The target is the bacterial sulfurtransferase complex subunit TusB: MLVLIKSSPDTDEGRRGLKMARDLSADIVFLQDGVYFALSEMIDGFCGTAYATEEDLALRGLRDRVNGVKVVGWEELVDMMADEEKVIGAI

The starting binder is a nanobody, numbered sequentially along its chain: DVQLVESGGGVVQPGGSLRLSCVASGYTSSWLLMGWYRQAPGKEREKVAHIFSSGGTKYADSAKGRFTISRDESKNTVYLQMNSLRPEDTAAYYCRAISDDSYEDYWGQGTLVTVSS

Computed backbone of the complex, before any changes:
Amino acid sequence: MLVLIKSSPDTDEGRRGLKMARDLSADIVFLQDGVYFALSEMIDGFCGTAYATEEDLALRGLRDRVNGVKVVGWEELVDMMADEEKVIGAI
Amino acid sequence: DVQLVESGGGVVQPGGSLRLSCVASGYTSSWLLMGWYRQAPGKEREKVAHIFSSGGTKYADSAKGRFTISRDESKNTVYLQMNSLRPEDTAAYYCRAISDDSYEDYWGQGTLVTVSS
Repeated sequence: MLVLIKSSPDTDEGRRGLKMARDLSADIVFLQDGVYFALSEMIDGFCGTAYATEEDLALRGLRDRVNGVKVVGWEELVDMMADEEKVIGAI
Repeated sequence: DVQLVESGGGVVQPGGSLRLSCVASGYTSSWLLMGWYRQAPGKEREKVAHIFSSGGTKYADSAKGRFTISRDESKNTVYLQMNSLRPEDTAAYYCRAISDDSYEDYWGQGTLVTVSS
């Protein structure tokens, strides 16, 4: 199961999305403004795998500042979505 | 609301061909991913093929060289050309689409393919 988060950590939507991924024991993908989660301690102790898109990080100048996430390109993300039984989002 | 409607399923002899179609309708103007999945009785659903918005395609090993996924010019209809069909291709075939702008995940109702003599 894969949960996609497009909303930033300072939004109710982004925080609810992270909570949902934890409650479902899902893997999580941060895209658009959601990539700001990769710069915060909000994902410390997350049990699933967390990803952030390279394209969204680069667009925001964040490529060298990420912590605790795997960086994925757009084509790899599409393959991940195609291989998952359920995709939730983007939140 | 978004709907995916499959067609083209049926009964065919081994070695035969079928072409499945899936029409996506609704408010979404483009699809990030469209694909075909299948579920044989007593088995888990498995990926058969998918096509990206860029036009790139990927196939399961069981489909390579026999099946071709494609889209029409509108990019709202996806096809699966199935050649050299075998009894093990017997399954319900499902269309899937993920929207480009919201990443909403949609599944069709399925169309049955039976390969038997």

Every structure and binding effect described here is a computational prediction, not a measurement.

## Mutant 1: Y103F, E104D, D105N

These replacements sit in the binder's CDR3. Y103 packs against the target's L4, L31, W74 and A90, E104 grazes G89, and D105 rests on V87 and hydrogen-bonds to its backbone. This mutant is probably a much weaker binder than the start, which remains the working design. No reliable pose emerges, and the three changes can't be separated.

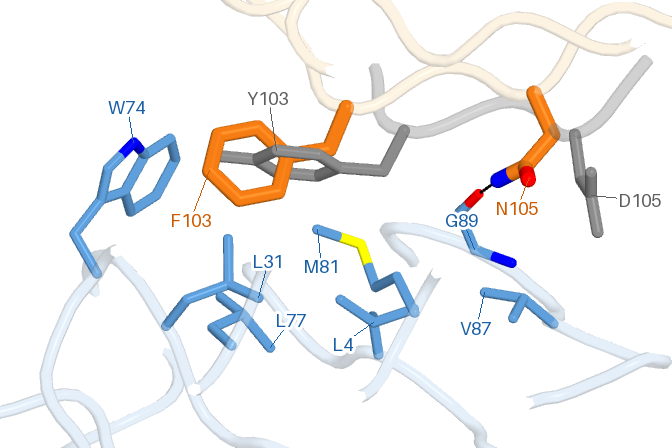
Y103F and D105N near target L4, W74 and V87, with old side chains gray, new ones orange and target residues blue. Each close-up shows one of several predicted models, with close polar atoms joined by dashes; some don't hold up in repeat predictions, and the text doesn't count them.

## Mutant 2: K47H, Y103S, E104Y

Framework residue K47, which touches the target's A82 and forms a salt bridge with D83, changes along with two CDR3 residues. The modelled complex appears far less stable than the working design's. Its pose is uncertain, but losing both a positive charge and a packed ring could be costly.

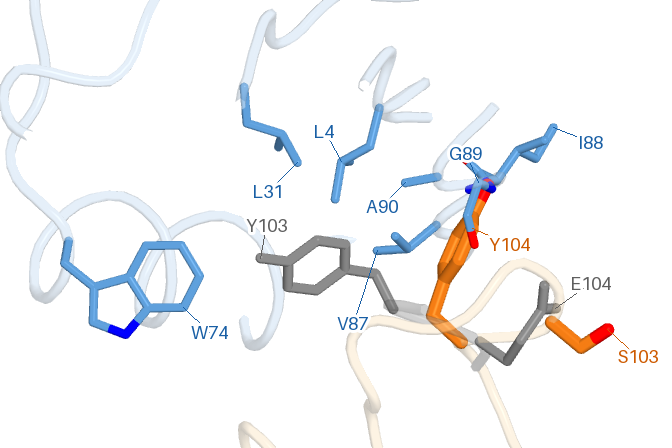
Y103S and E104Y laid onto the earlier pose, near target L4, W74 and G89.

## Mutant 3: R96L, S102N, E104T

In CDR3, R96 hydrogen-bonds to the target backbone at M81, A82 and E84, while S102 pairs backbone to backbone with A90. Predicted binding under these replacements is severely impaired, with no dependable pose. Leucine can't make arginine's side-chain hydrogen bonds, which may contribute.

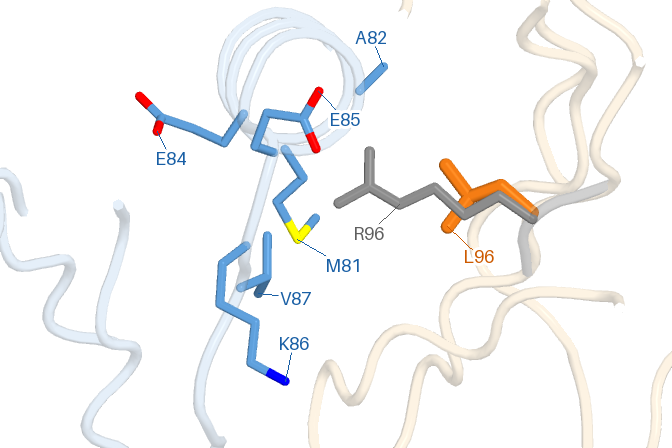
R96L laid onto the earlier pose, near target M81, A82 and E84.

## Mutant 4: Y103L

Here only the binder's Y103 changes, giving up the ring that lies against the target's hydrophobic patch. The prediction flags a possible affinity loss. Leucine keeps the contact with L4 but loses L31, W74 and A90, suggesting that spanning this patch takes a broader side chain.

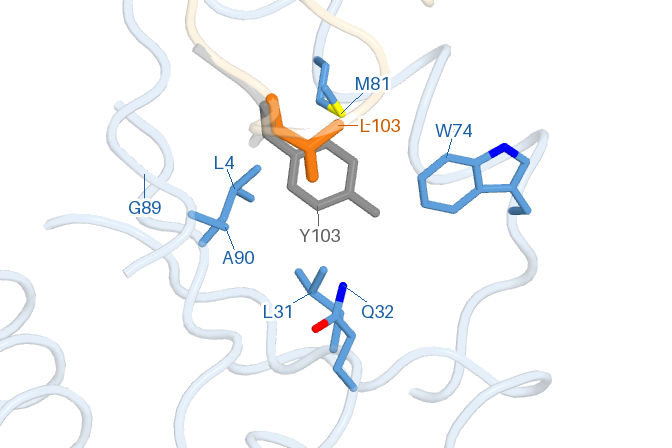
Y103L near target L4, L31, W74 and A90.

## Mutant 5: S102N, Y103F, D105F

These replacements alter the CDR3 stretch that meets the target's A90, hydrophobic patch and V87. Put simply, the binder is expected to stick less tightly. It can't be placed with confidence, so contacts don't reveal which change matters.

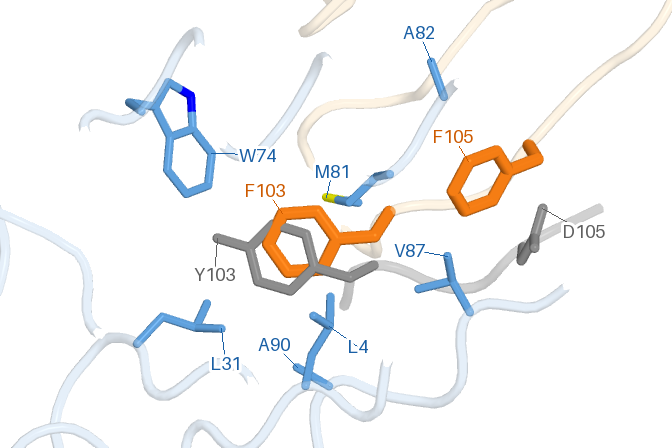
Y103F and D105F near target L4, W74 and V87.

## Mutant 6: R45G, F52L, I98V

Framework R45 brushes the target's E85, CDR2's F52 leans on V78, and CDR3's I98 sits against M81. With all three shortened, the binder is probably much weaker than the working design. No convincing pose forms, and the cost may be shared among the sites.

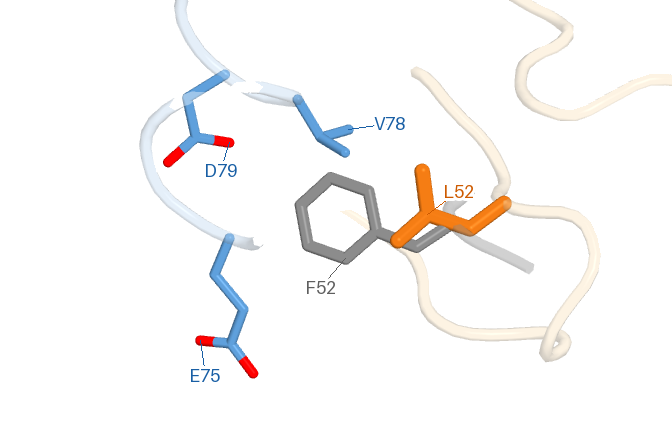
F52L near target E75, V78 and D79.

## Mutant 7: R45K

This replacement keeps the positive charge at the binder position that skims the target's E85. The modelled complex appears about as stable as before, so the working design keeps arginine. Lysine forms a salt bridge with E85, but a peripheral charge pair may be worth little when water competes for it.

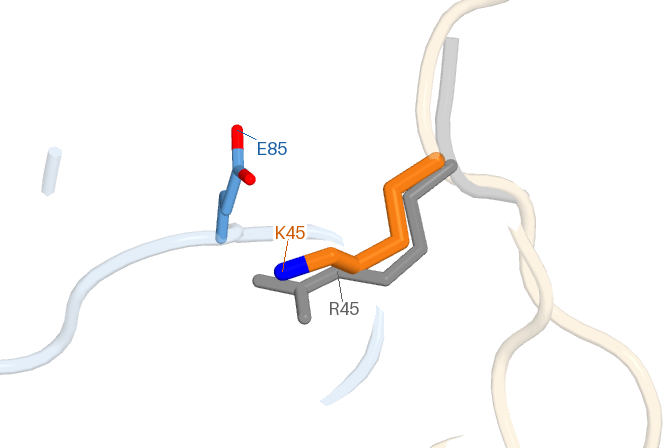
R45K beside target E85.

## Mutant 8: R96K, I98V, Y103S

This mutant changes CDR3's bonds to the target backbone, its contact with M81 and its ring on the hydrophobic patch. Predicted binding is badly impaired, and no trustworthy pose remains. Serine offers even less surface than leucine at 103, and lysine lacks arginine's forked hydrogen-bonding head. Either could matter.

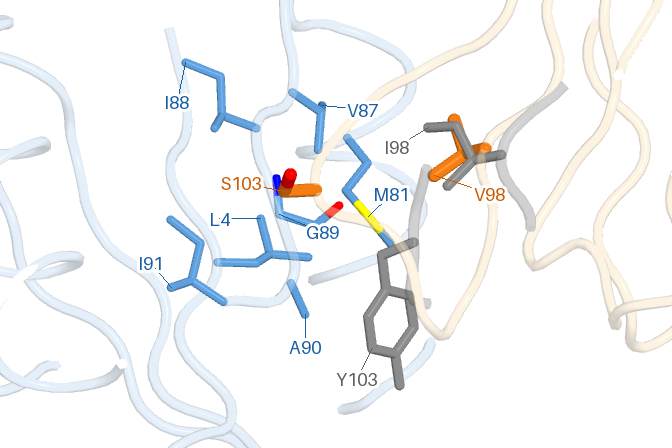
Y103S and I98V laid onto the earlier pose, near target L4, M81 and V87.

## Mutant 9: Y103F, D105N

The binder loses a hydroxyl at the hydrophobic patch and a negative charge beside the target's V87. The prediction flags a possible large affinity loss, again without a credible pose. Mutant 1 therefore doesn't need E104D to fare as it does, though these two replacements remain entangled.

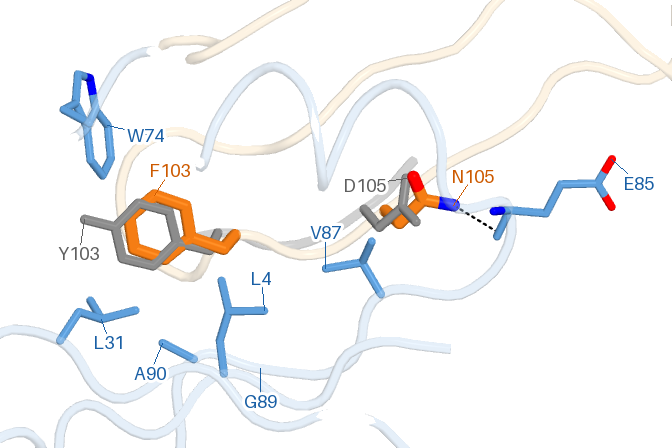
Y103F and D105N near target L4, W74 and V87.

## Mutant 10: D100E, Y103F, E104A

Y103F now comes with changes to CDR3's D100, which has no steady target contact, and E104, at the edge of the target's G89. Put simply, this binder is predicted to stick more tightly, and it becomes the working design.

F103 packs against the target's L4, W74, M81 and A90, while the binder's I98 loses M81. E100 and A104 engage no more than their predecessors. Phenylalanine plausibly suits this greasy surface, but no replacement can take sole credit. Its presence here does cast suspicion on D105N in mutants 1 and 9.

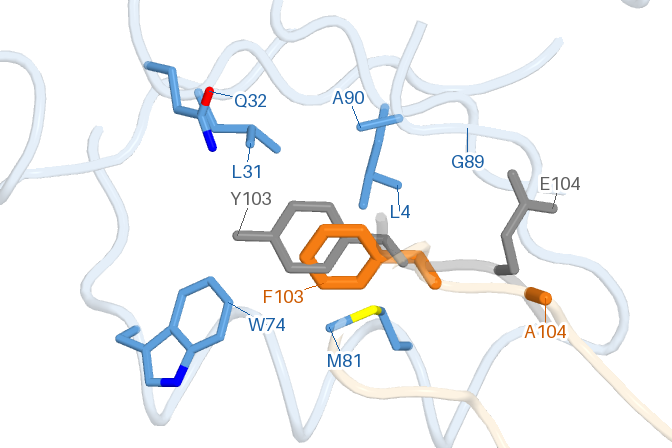
Y103F and E104A near target L4, W74, M81 and G89.

## Mutant 11: K47Y, I98G, D105Y

In the new working design, K47 pairs with the target's D83, and both I98 and D105 touch V87. Carrying these replacements, the binder is probably far weaker. The pose is unresolved, but removing a salt bridge, a packing side chain and a hydrogen-bonding carboxylate together may be too much.

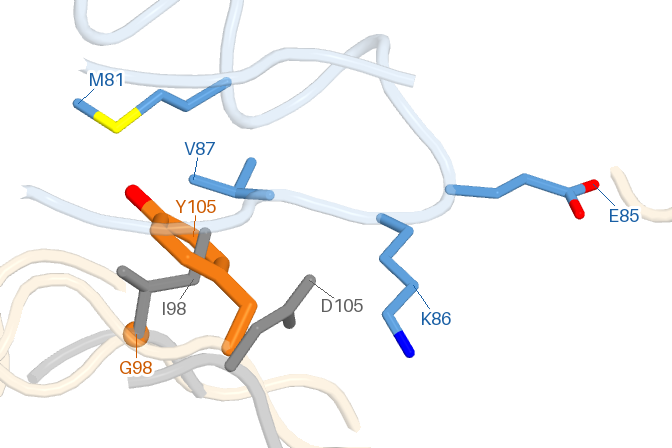
D105Y and I98G laid onto the earlier pose, near target M81 and V87.

## Mutant 12: R96Y, F103V

These replacements swap the binder's backbone-bonding arginine and the ring on the target's hydrophobic patch. The modelled complex appears less stable than the working design's.

The pose shifts, with Y96 merely resting on the target's A82 and V103 reaching only L31 and W74. The binder's K47 and K58 gain salt bridges to D79 and E75, but its L32 and L33 lose packing. The new charge pairs apparently don't make up the difference.

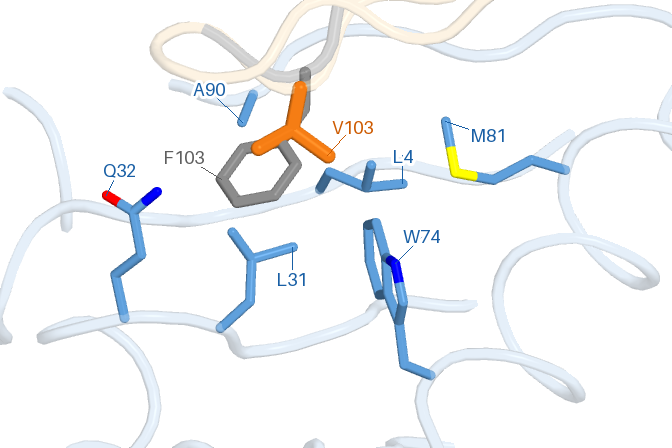
F103V near target L4, L31 and W74, with the old binder laid onto the new pose.

## Mutant 13: R96Q

This mutant isolates the binder's R96, with its bonds to the backbone of M81, A82 and E84. Predicted binding is severely impaired, and no firm pose survives. Those target residues lie where a helix ends, exposing carbonyl oxygens. A long, positive hydrogen-bond donor likely caps them in a way that shorter, neutral glutamine can't.

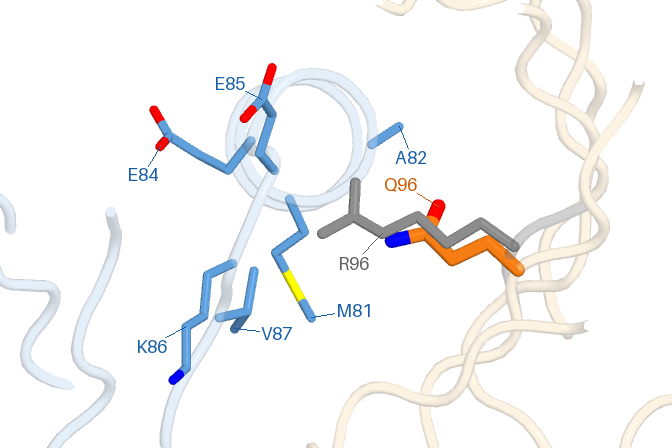
R96Q near target M81, A82 and E84.

## Mutant 14: F52R, D105F

The binder's F52 lies on the target's V78, close to acidic E75 and D79, while D105 holds V87. The prediction flags little or no affinity change, and the working design stays.

R52 keeps V78 and forms salt bridges with both acids, which also gain hydrogen bonds from the binder's S54 and H50. Meanwhile, F105 touches V87 without the backbone bond, the binder's R96 loses its bond to M81, and its W107 leaves E85. Gains in CDR2 may be cancelling losses around CDR3.

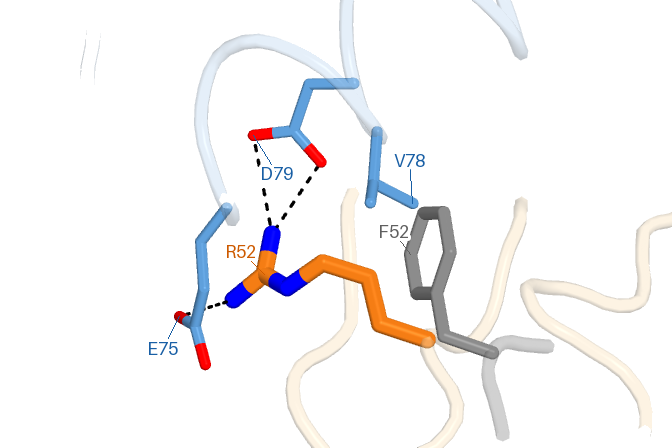
F52R near target E75, V78 and D79.

## Mutant 15: F52S

Now the CDR2 ring on the target's V78 changes alone. Put simply, F52S is expected to make the binder stick more tightly, and it joins the working design.

S52 hydrogen-bonds to the target's E75, and the binder's H50 gains packing and a hydrogen bond with D79. Binder K58 stops packing on D79, and W107 lets go of E85. This acidic face of the helix seems to favor a polar neighbor over a hydrophobic ring.

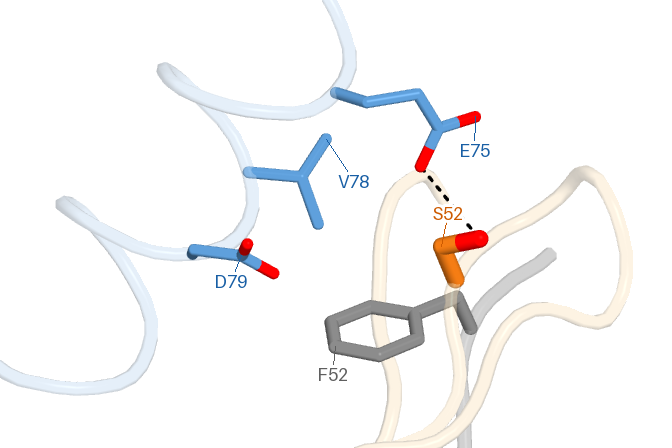
F52S near target E75, V78 and D79.

## Mutant 16: L32A, G56R

CDR1's L32 packs against the target's W74, V78 and M81, while CDR2's G56 has no lasting contact. Carrying both replacements, the binder is probably stronger, and this becomes the working design.

R56 forms salt bridges with the target's E75 and D79, also packing against E75 and bonding to its backbone. A32 keeps only W74, but the binder's S52 now touches V78, S53 hydrogen-bonds to W74, and E100 packs against it. Charge pairing is a likely contributor, and alanine may let the loops settle closer, though neither replacement is tested alone.

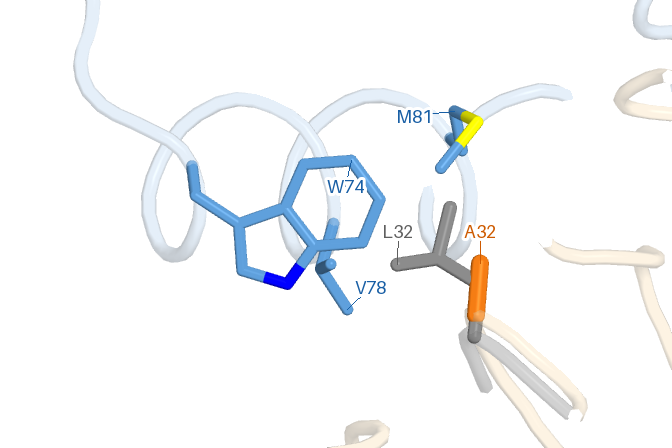
L32A near target W74, V78 and M81.

## Mutant 17: S53P, R96Q, F103L

The binder's S53 bonds to the target's W74, R96 to the backbone of M81 and E84, and F103 covers L4, L31, W74 and M81. The modelled complex appears far less stable, with no clear pose. R96Q and leucine at 103 each carried a cost earlier, so proline's own effect is unknown.

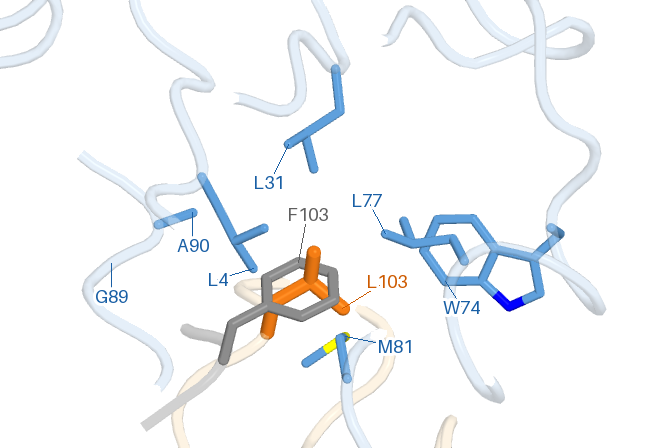
F103L near target L4, L31, W74 and M81.

## Mutant 18: D105N

This replacement neutralizes the CDR3 aspartate bonded to the backbone of the target's V87. Predicted binding is impaired, so aspartate stays. N105 only grazes E85 and V87, and the binder's I98 also loses V87, although R45 gains packing with E85. The carboxylate is likely the better acceptor for the backbone NH.

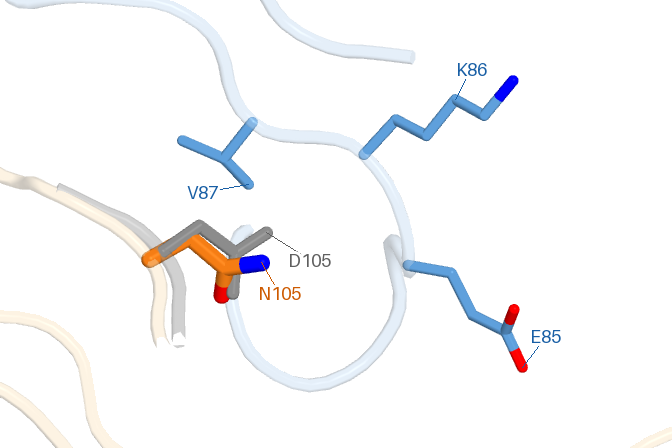
D105N near target E85, K86 and V87.

## What TusB wants from a binder

The best design is mutant 16, which carries L32A, F52S, G56R, D100E, Y103F and E104A. It has a confidently modelled interface and is predicted to bind far better than the start.

Its sequence is: DVQLVESGGGVVQPGGSLRLSCVASGYTSSWALMGWYRQAPGKEREKVAHISSSGRTKYADSAKGRFTISRDESKNTVYLQMNSLRPEDTAAYYCRAISEDSFADYWGQGTLVTVSS

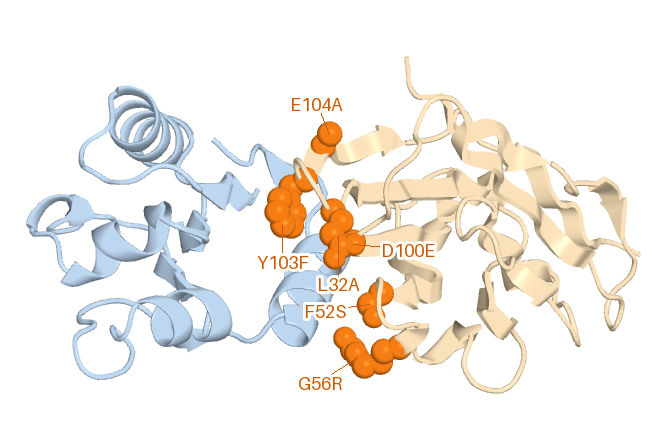
The final complex, with the target pale blue, the binder pale orange and side chains that differ from the start as orange spheres.

In CDR3, the predictions favor arginine at 96 for the carbonyls at the end of the target's helix, an aromatic ring at 103 for the patch around L4, L31, W74 and M81, and aspartate at 105 for V87's backbone. In CDR2, they favor polar and positive side chains facing the target's E75 and D79: serine at 52 and, in combination with alanine at CDR1's 32, arginine at 56.

The binder's K47 salt bridge to D83, I98 packing on M81 and V87, and S102 backbone bond to A90 are all retained, though none is tested alone. The predictions argue against replacing R96, shrinking the ring at 103 or neutralizing D105, and against assuming that every added salt bridge helps.